# Nanobody mutations against an HTH HARE-type domain

A surface made of loops and short strands poses a mixed chemical problem: a binder must cover nonpolar side chains, accommodate charges and find partners for any backbone groups it shields from water. The target here, an HTH HARE-type domain-containing protein from Clupeocephala, presented such a surface.

Target sequence, possibly one domain of the protein: MKDKQKRKKERTWAEAARMVLENFSDAPMTPKQILHVIQTKGLKEMRGTAPLACLVTMLHSQVRGDRVKNSIFFKLPGRMSLFTLKVL

Starting nanobody (VHH): EVQLVESGGGLVQPGGSLRLSCAASGFTSRIIYMGWFRQAPGQEREFVALIVVKTGITDYEDSAKGRFTISRDNAKNTVYLQMNSLKPEDTGVYFCAAAVASRVRGELKYYWGQGTQVTVSS

Predicted complex (target, then binder):
Amino acid sequence: MKDKQKRKKERTWAEAARMVLENFSDAPMTPKQILHVIQTKGLKEMRGTAPLACLVTMLHSQVRGDRVKNSIFFKLPGRMSLFTLKVL
Amino acid sequence: EVQLVESGGGLVQPGGSLRLSCAASGFTSRIIYMGWFRQAPGQEREFVALIVVKTGITDYEDSAKGRFTISRDNAKNTVYLQMNSLKPEDTGVYFCAAAVASRVRGELKYYWGQGTQVTVSS
């Protein structure tokens, strides 16, 4: 007999980063800072061996090229890769 | 309304120092960061330094790192750029900028000062 256990909804990296920037800080943050809050608040399960790389890849995909118009993320100038939301 | 008033520019010899000031007033929305940009004749305005208001985190363009220091006086709502070891290539108009959260259309709104001229003997 096969039971179908109801699965918890799993957040995407974008949803988890949005939650951090919206609810747990009102200041721009680096990907390392965002990940730290995701981990300490349990906002996304850490699967695999490179969660920071996954988060960085997602964030950069949202602030480059054709996607920039539709992204909720904004990257500050400079070298530290500080991110915030376009609307707070 | 937000106003940004720059001061501290001038003429200086190579190796010299200047301290730029930017007094901000009229806040009606939260400032995300303040910073400095510069523009040489015939060039695009380029990022120099920023400070995140809430956290005090600073960032610099590569040629400024180690020579320039951005700081903020929380009591006076004033941002400073201490510029040391100045070089002829630092010559340009320096603009103070403040980026505030926009409540409409989902974009940061930038406010700019009028600029202050920095000339390093060249």
């Amino acid at each position: 007999m096969k039971d179908k256990q109801k699965r918890k909804k799993e957040r995407t990296w974008a949803e988890a980063a949005r939650m951090v920037l919206e609810n747990f800080s009102d200041a721009p943050m680096t990907p390392k800072q965002i990940l730290h809050v995701i981990q300490t608040k349990g906002l996304k399960e850490m699967r695999g061996t490179a969660p920071l790389a996954c988060l960085v890849t997602m964030l950069h995909s949202q602030v480059r090229g054709d996607r920039v118009k539709n992204s909720i993320f904004f990257k500050l100038p400079g070298r530290m890769s500080l991110f915030t939301l376009k609307v707070l | 309304e937000v106003q940004l008033v720059e001061s501290g520019g001038g003429l200086v010899q190579p190796g010299g120092s200047l301290r730029l000031s930017c007094a901000a007033s009229g806040f009606t929305s939260r400032i995300i960061y303040m910073g400095w940009f510069r523009q040489a004749p015939g060039q695009e305005r380029e990022f120099v330094a920023l400070i995140v208001v809430k956290t005090g985190i600073t960032d610099y363009e590569d040629s400024a790192k180690g020579r320039f220091t951005i700081s903020r006086d929380n009591a006076k709502n004033t941002v400073y750029l201490q510029m040391n070891s100045l070089k002829p290539e630092d010559t340009g108009v320096y603009f103070c900028a403040a980026a505030v959260a926009s409540r409409v259309r989902g974009e940061l709104k930038y406010y700019w000062g009028q600029g202050t001229q920095v000339t390093v003997s060249s």

All structures and binding outcomes were computed predictions, and none was measured experimentally. Residues were numbered sequentially along each chain, not by an antibody convention. Each candidate was made from the running best, initially the starting nanobody, and compared with it.

## R30G

Binder R30, in CDR1, lay against target D26 and hydrogen-bonded to its backbone. With glycine there, predicted binding was essentially unchanged, and the mutation was not kept. G30 made no lasting contact, so the arginine's interactions appeared dispensable.

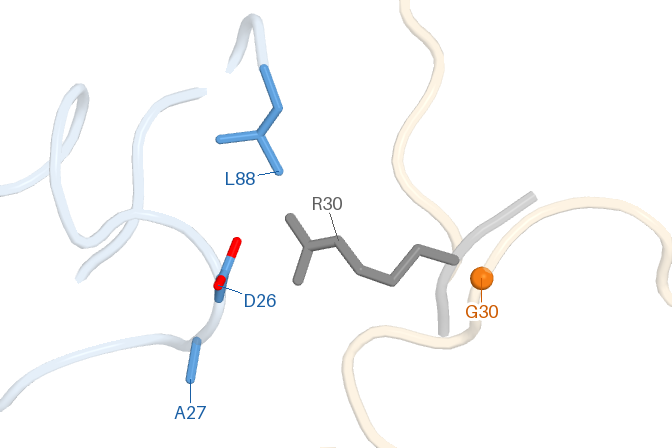
R30G, with the old side chain in gray, the new residue in orange and target D26, A27 and L88 in blue. Each close-up shows one of several predicted models, with close polar atoms joined by dashes; some don't hold up in repeat predictions, and the text doesn't count them.

## V104G

Binder V104, in CDR3, had no consistent partner on the target. The calculation was indifferent to glycine, and the running best stood. G104 grazed target V87, while binder K65 came near the like charge of target R79, with no evident net effect.

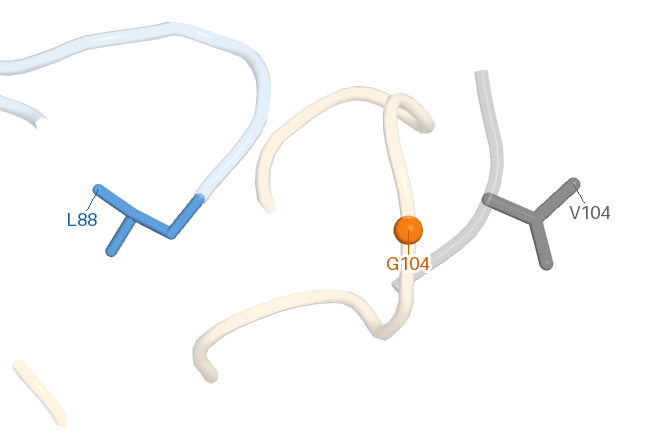
V104G near target L88, with the old binder superimposed on the new pose.

## Y33I

In CDR1, binder Y33 rested on target L76 and P77. Isoleucine was computed to be strongly unfavorable and was dropped. The variant could not be placed reliably on the target. A shorter, branched side chain probably could not replace the ring's broad face.

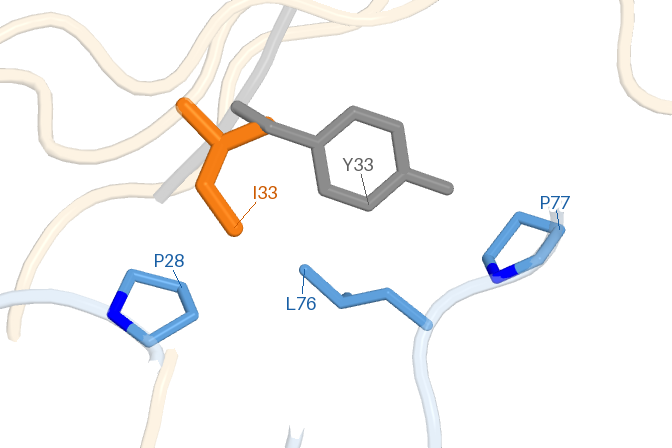
Y33I beside target P28, L76 and P77.

## D59V

Binder D59, in CDR2, sat against target G78, R79 and M80 and hydrogen-bonded to the backbone of the latter two. Valine reduced predicted binding, so aspartate stayed. No dependable binding geometry emerged, plausibly because a valine side chain cannot accept hydrogen bonds.

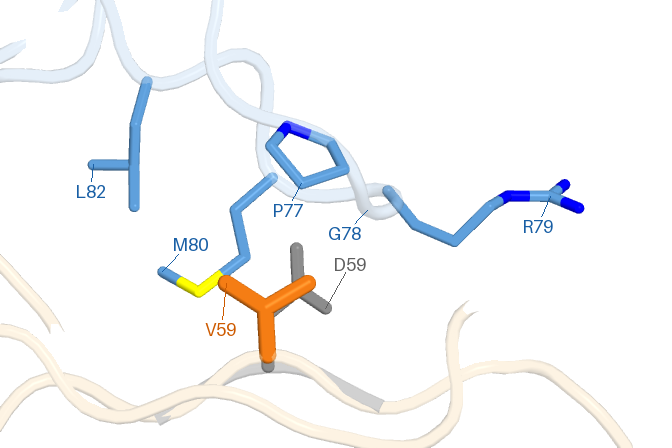
D59V overlaid on the earlier pose, with target P77 through M80 and L82.

## D59L

Leucine replaced the same binder aspartate at the target's G78–M80 loop. This candidate was a far poorer predicted binder and was discarded. Its placement was uncertain. Leucine branches like aspartate but is nonpolar, suggesting that shape alone was insufficient.

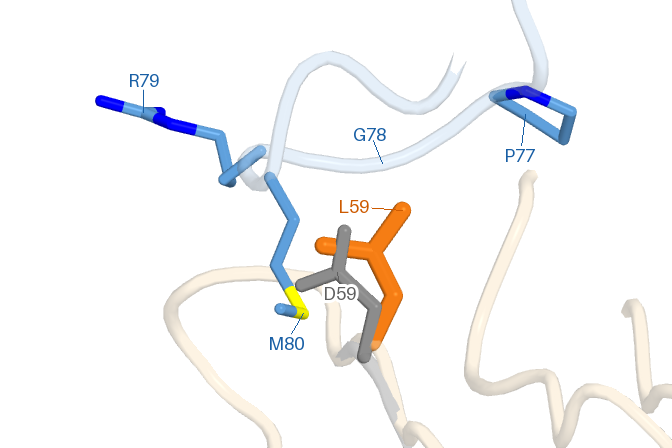
D59L overlaid on the earlier pose, with target P77 through M80.

## D59R

Arginine reversed the charge of binder D59, the partner of the target backbone at R79 and M80. The calculation disfavored the mutation, and it was set aside. The complex was poorly defined. A long, positive hydrogen-bond donor presumably did not suit a place held by a short, negative acceptor.

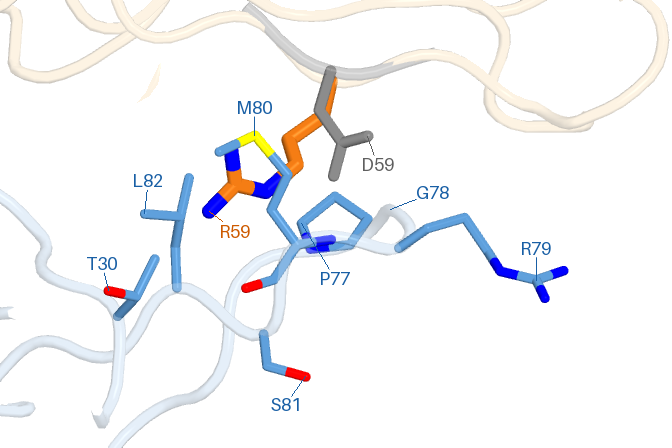
D59R overlaid on the earlier pose, with target T30 and P77 through L82.

## D59Y

Tyrosine put an aromatic ring where binder D59 met target G78, R79 and M80. Predicted binding was sharply reduced, and aspartate was retained. The model settled on no trustworthy arrangement. Tyrosine can hydrogen-bond, but its hydroxyl probably lay too far out to replace the carboxylate.

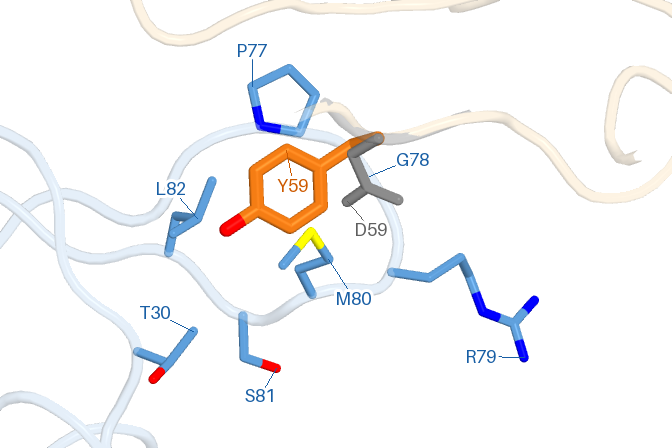
D59Y overlaid on the earlier pose, with target T30 and P77 through L82.

## G106R

Binder G106, in CDR3, only brushed target K86 and V87. Arginine was favored by the calculation, and this candidate became the running best. R106 hydrogen-bonded to the backbone of target N70 and leaned on I72, while binder D62 added close contact with its salt-bridge partner, target R79. The long side chain likely helped by reaching surface that glycine could not.

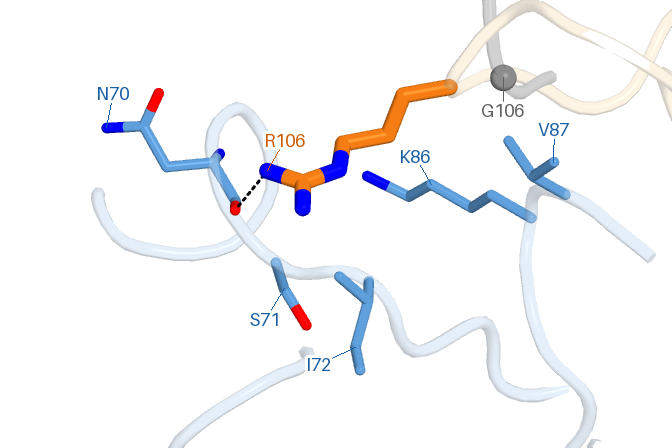
G106R with target N70, S71, I72, K86 and V87.

## L50P

Binder L50, in CDR2, covered target L76 and P77. Proline was predicted to diminish binding greatly and was not carried forward. No reliable complex was obtained. Proline may have both removed nonpolar contact and distorted the binder's strand, since it restricts the backbone and lacks an amide hydrogen.

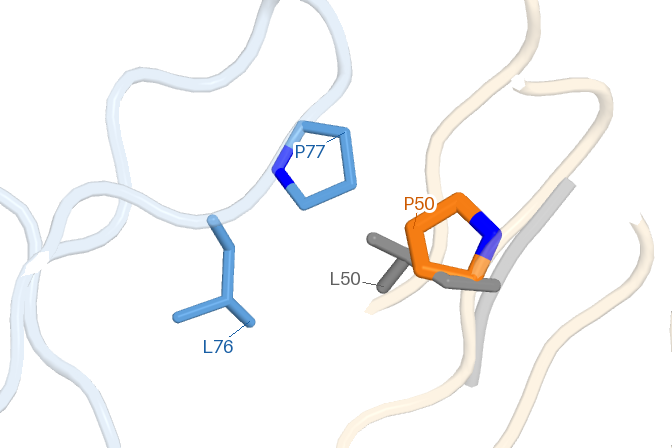
L50P overlaid on the earlier pose, with target L76 and P77.

## R106Q

Glutamine replaced binder R106, which had engaged target I72 and the N70 backbone. The result was a poorer predicted binder, so arginine remained. Like glycine, Q106 merely skimmed target K86 and V87, and binder D62 lost its added contact with target R79. Arginine's reach or charge seemed to matter more than polarity alone.

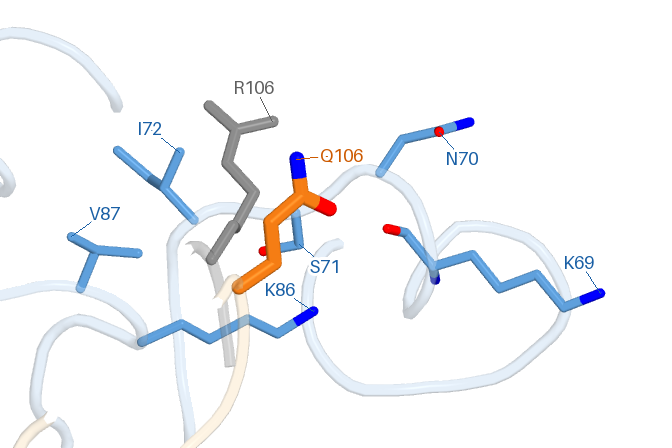
R106Q with target K69 through I72, K86 and V87.

## D59H

Histidine took the place of binder D59, still hydrogen-bonded to the target backbone at R79 and M80. It was strongly disfavored by the calculation and was rejected. Its contacts could not be assigned with confidence. A bulkier, mostly neutral ring probably could not mimic a compact carboxylate with two accepting oxygens.

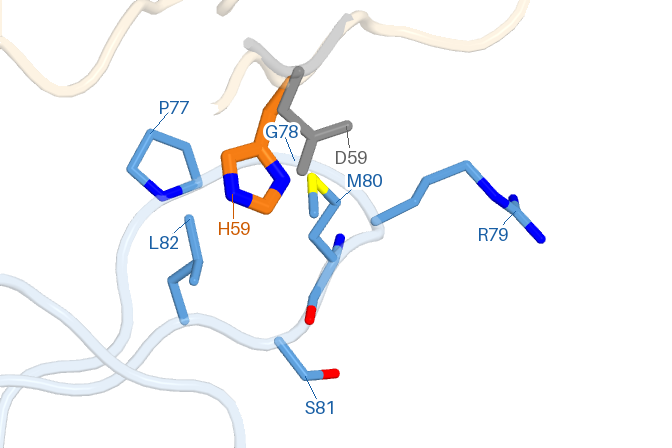
D59H overlaid on the earlier pose, with target P77 through L82.

## A99L

Binder A99, in CDR3, made no persistent contact with the target. Leucine improved predicted binding and joined G106R in the running best. L99 reached target F74, and binder L108 gained contact with target K86, although binder R106 left target I72. Fuller burial of the F74 ring was a likely source of the gain.

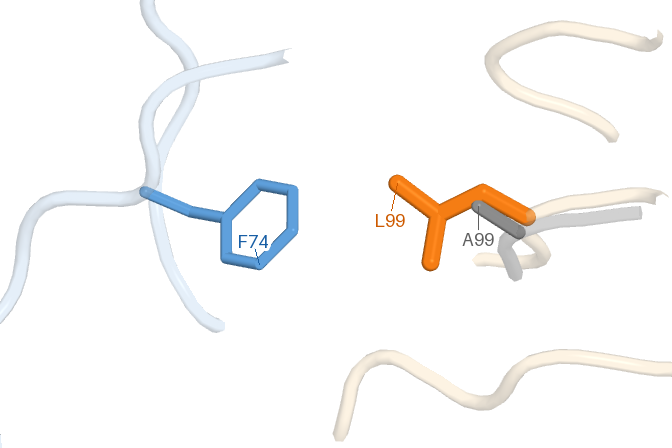
A99L beside target F74.

## T58R

In CDR2, binder T58 made only glancing contact with target M80. Arginine left predicted binding about the same and was not adopted. R58 touched M80 just as lightly, suggesting that its extra length pointed away from the interface.

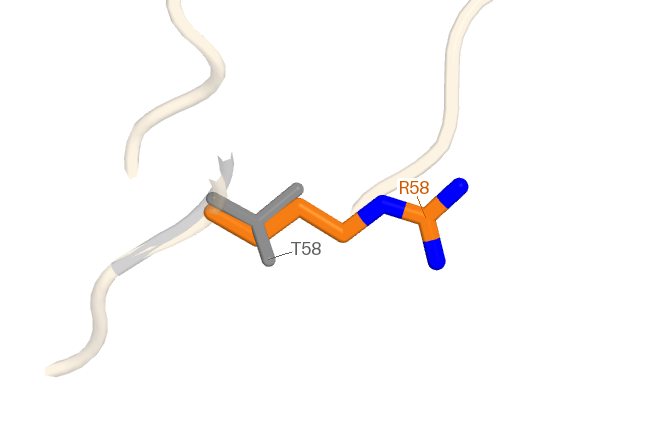
T58R, with no target residue near enough to be drawn.

## Y110Q

Binder Y110, in CDR3, lay against target F74. Glutamine was computed to be roughly neutral, and the running best kept tyrosine. Q110 had no stable contact. The ring may have been expendable because binder L99 and L108 also covered F74.

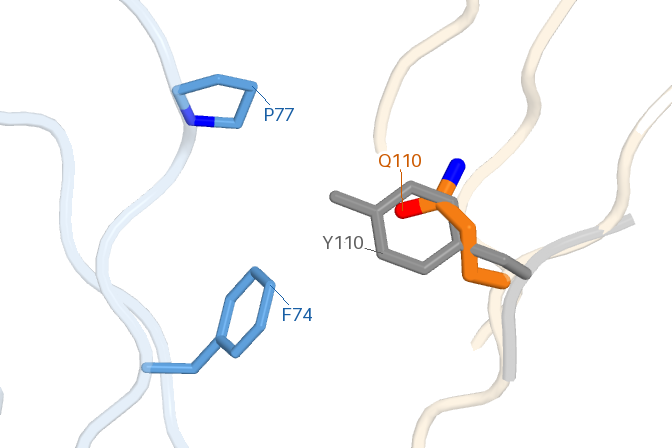
Y110Q with target F74 and P77.

## A101R

Binder A101, in CDR3, had touched target L88 in the starting design but had no regular partner in the running best. Arginine was predicted to boost binding and was carried forward. R101 hydrogen-bonded to target T84 and the backbone of L85 and K86, and rested against L88. Elsewhere, binder D59 gained packing against target R79, and binder R30 lost its hydrogen bond to target D26. The guanidinium group probably suited this strand end because it can donate to several oxygens at once.

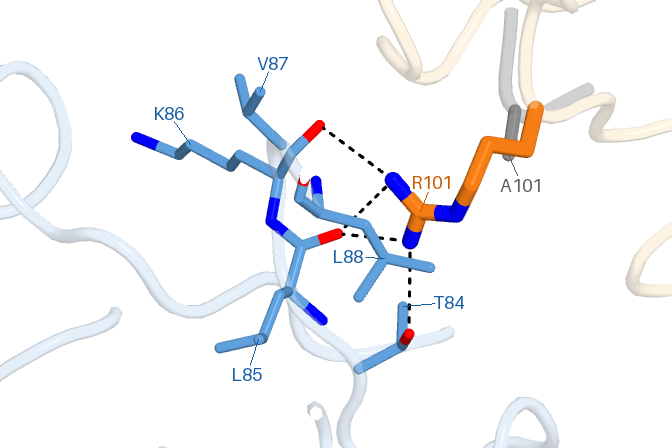
A101R with target T84 through L88.

## Y33F

Phenylalanine removed the hydroxyl from binder Y33, which sat on target L76 and P77. Predicted binding was effectively unchanged, and tyrosine stayed. F33 preserved both contacts. Together with Y33I, this pointed to the aromatic ring as the useful part of the residue.

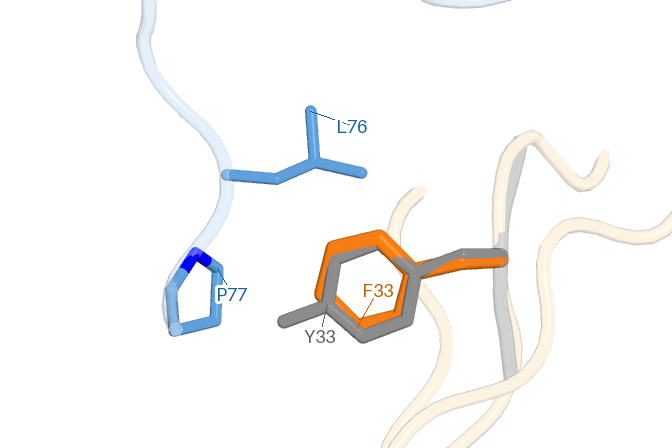
Y33F beside target L76 and P77.

## A99L/A101R/G106R

The best design overall carried A99L/A101R/G106R, all in CDR3. It was a far better predicted binder than the start, and its interface was modelled with confidence.

Final sequence: EVQLVESGGGLVQPGGSLRLSCAASGFTSRIIYMGWFRQAPGQEREFVALIVVKTGITDYEDSAKGRFTISRDNAKNTVYLQMNSLKPEDTGVYFCAALVRSRVRRELKYYWGQGTQVTVSS

In this complex, CDR3 ran along the target's C-terminal residues. Binder R106 and L108 formed main-chain hydrogen bonds with target L88 and K86, respectively, and binder E107 lay against target V87. R106 now rested on L88 and no longer bonded to target N70, so its earlier contacts did not fully explain its role.

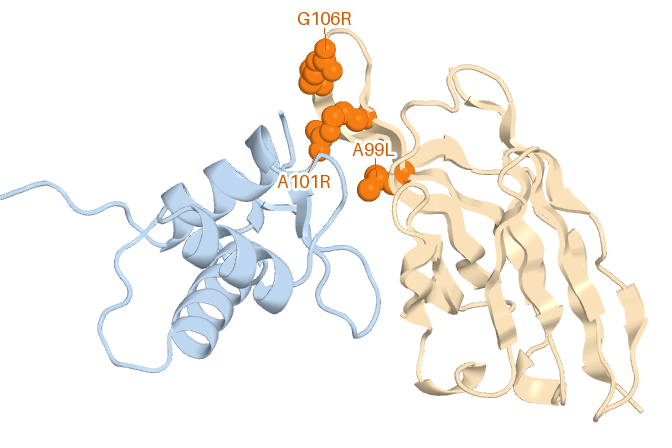
The whole final complex, with the target in pale blue, the binder in pale orange and side chains that differ from the start as orange spheres.

## What the predictions favored

At the target's L76–M80 loop, the predictions favored an aromatic ring at binder position 33 and leucine at 50 over L76 and P77, with aspartate at 59 to bond to the backbone. Binder F47, I57 and D62 also met this loop, and binder K54 formed a salt bridge with target D26, but these positions were not varied.

In CDR3, the calculation preferred nonpolar leucine at 99 against target F74, arginine at 101 to donate hydrogen bonds to target T84 through K86, and arginine over glycine or glutamine at 106. Binder positions 30, 58, 104 and 110 each tolerated the one substitution tried.

The changes to avoid, by these predictions, were trading the ring at 33 for a branched aliphatic side chain, placing proline at 50, and replacing aspartate at 59 with a nonpolar, aromatic or positive residue.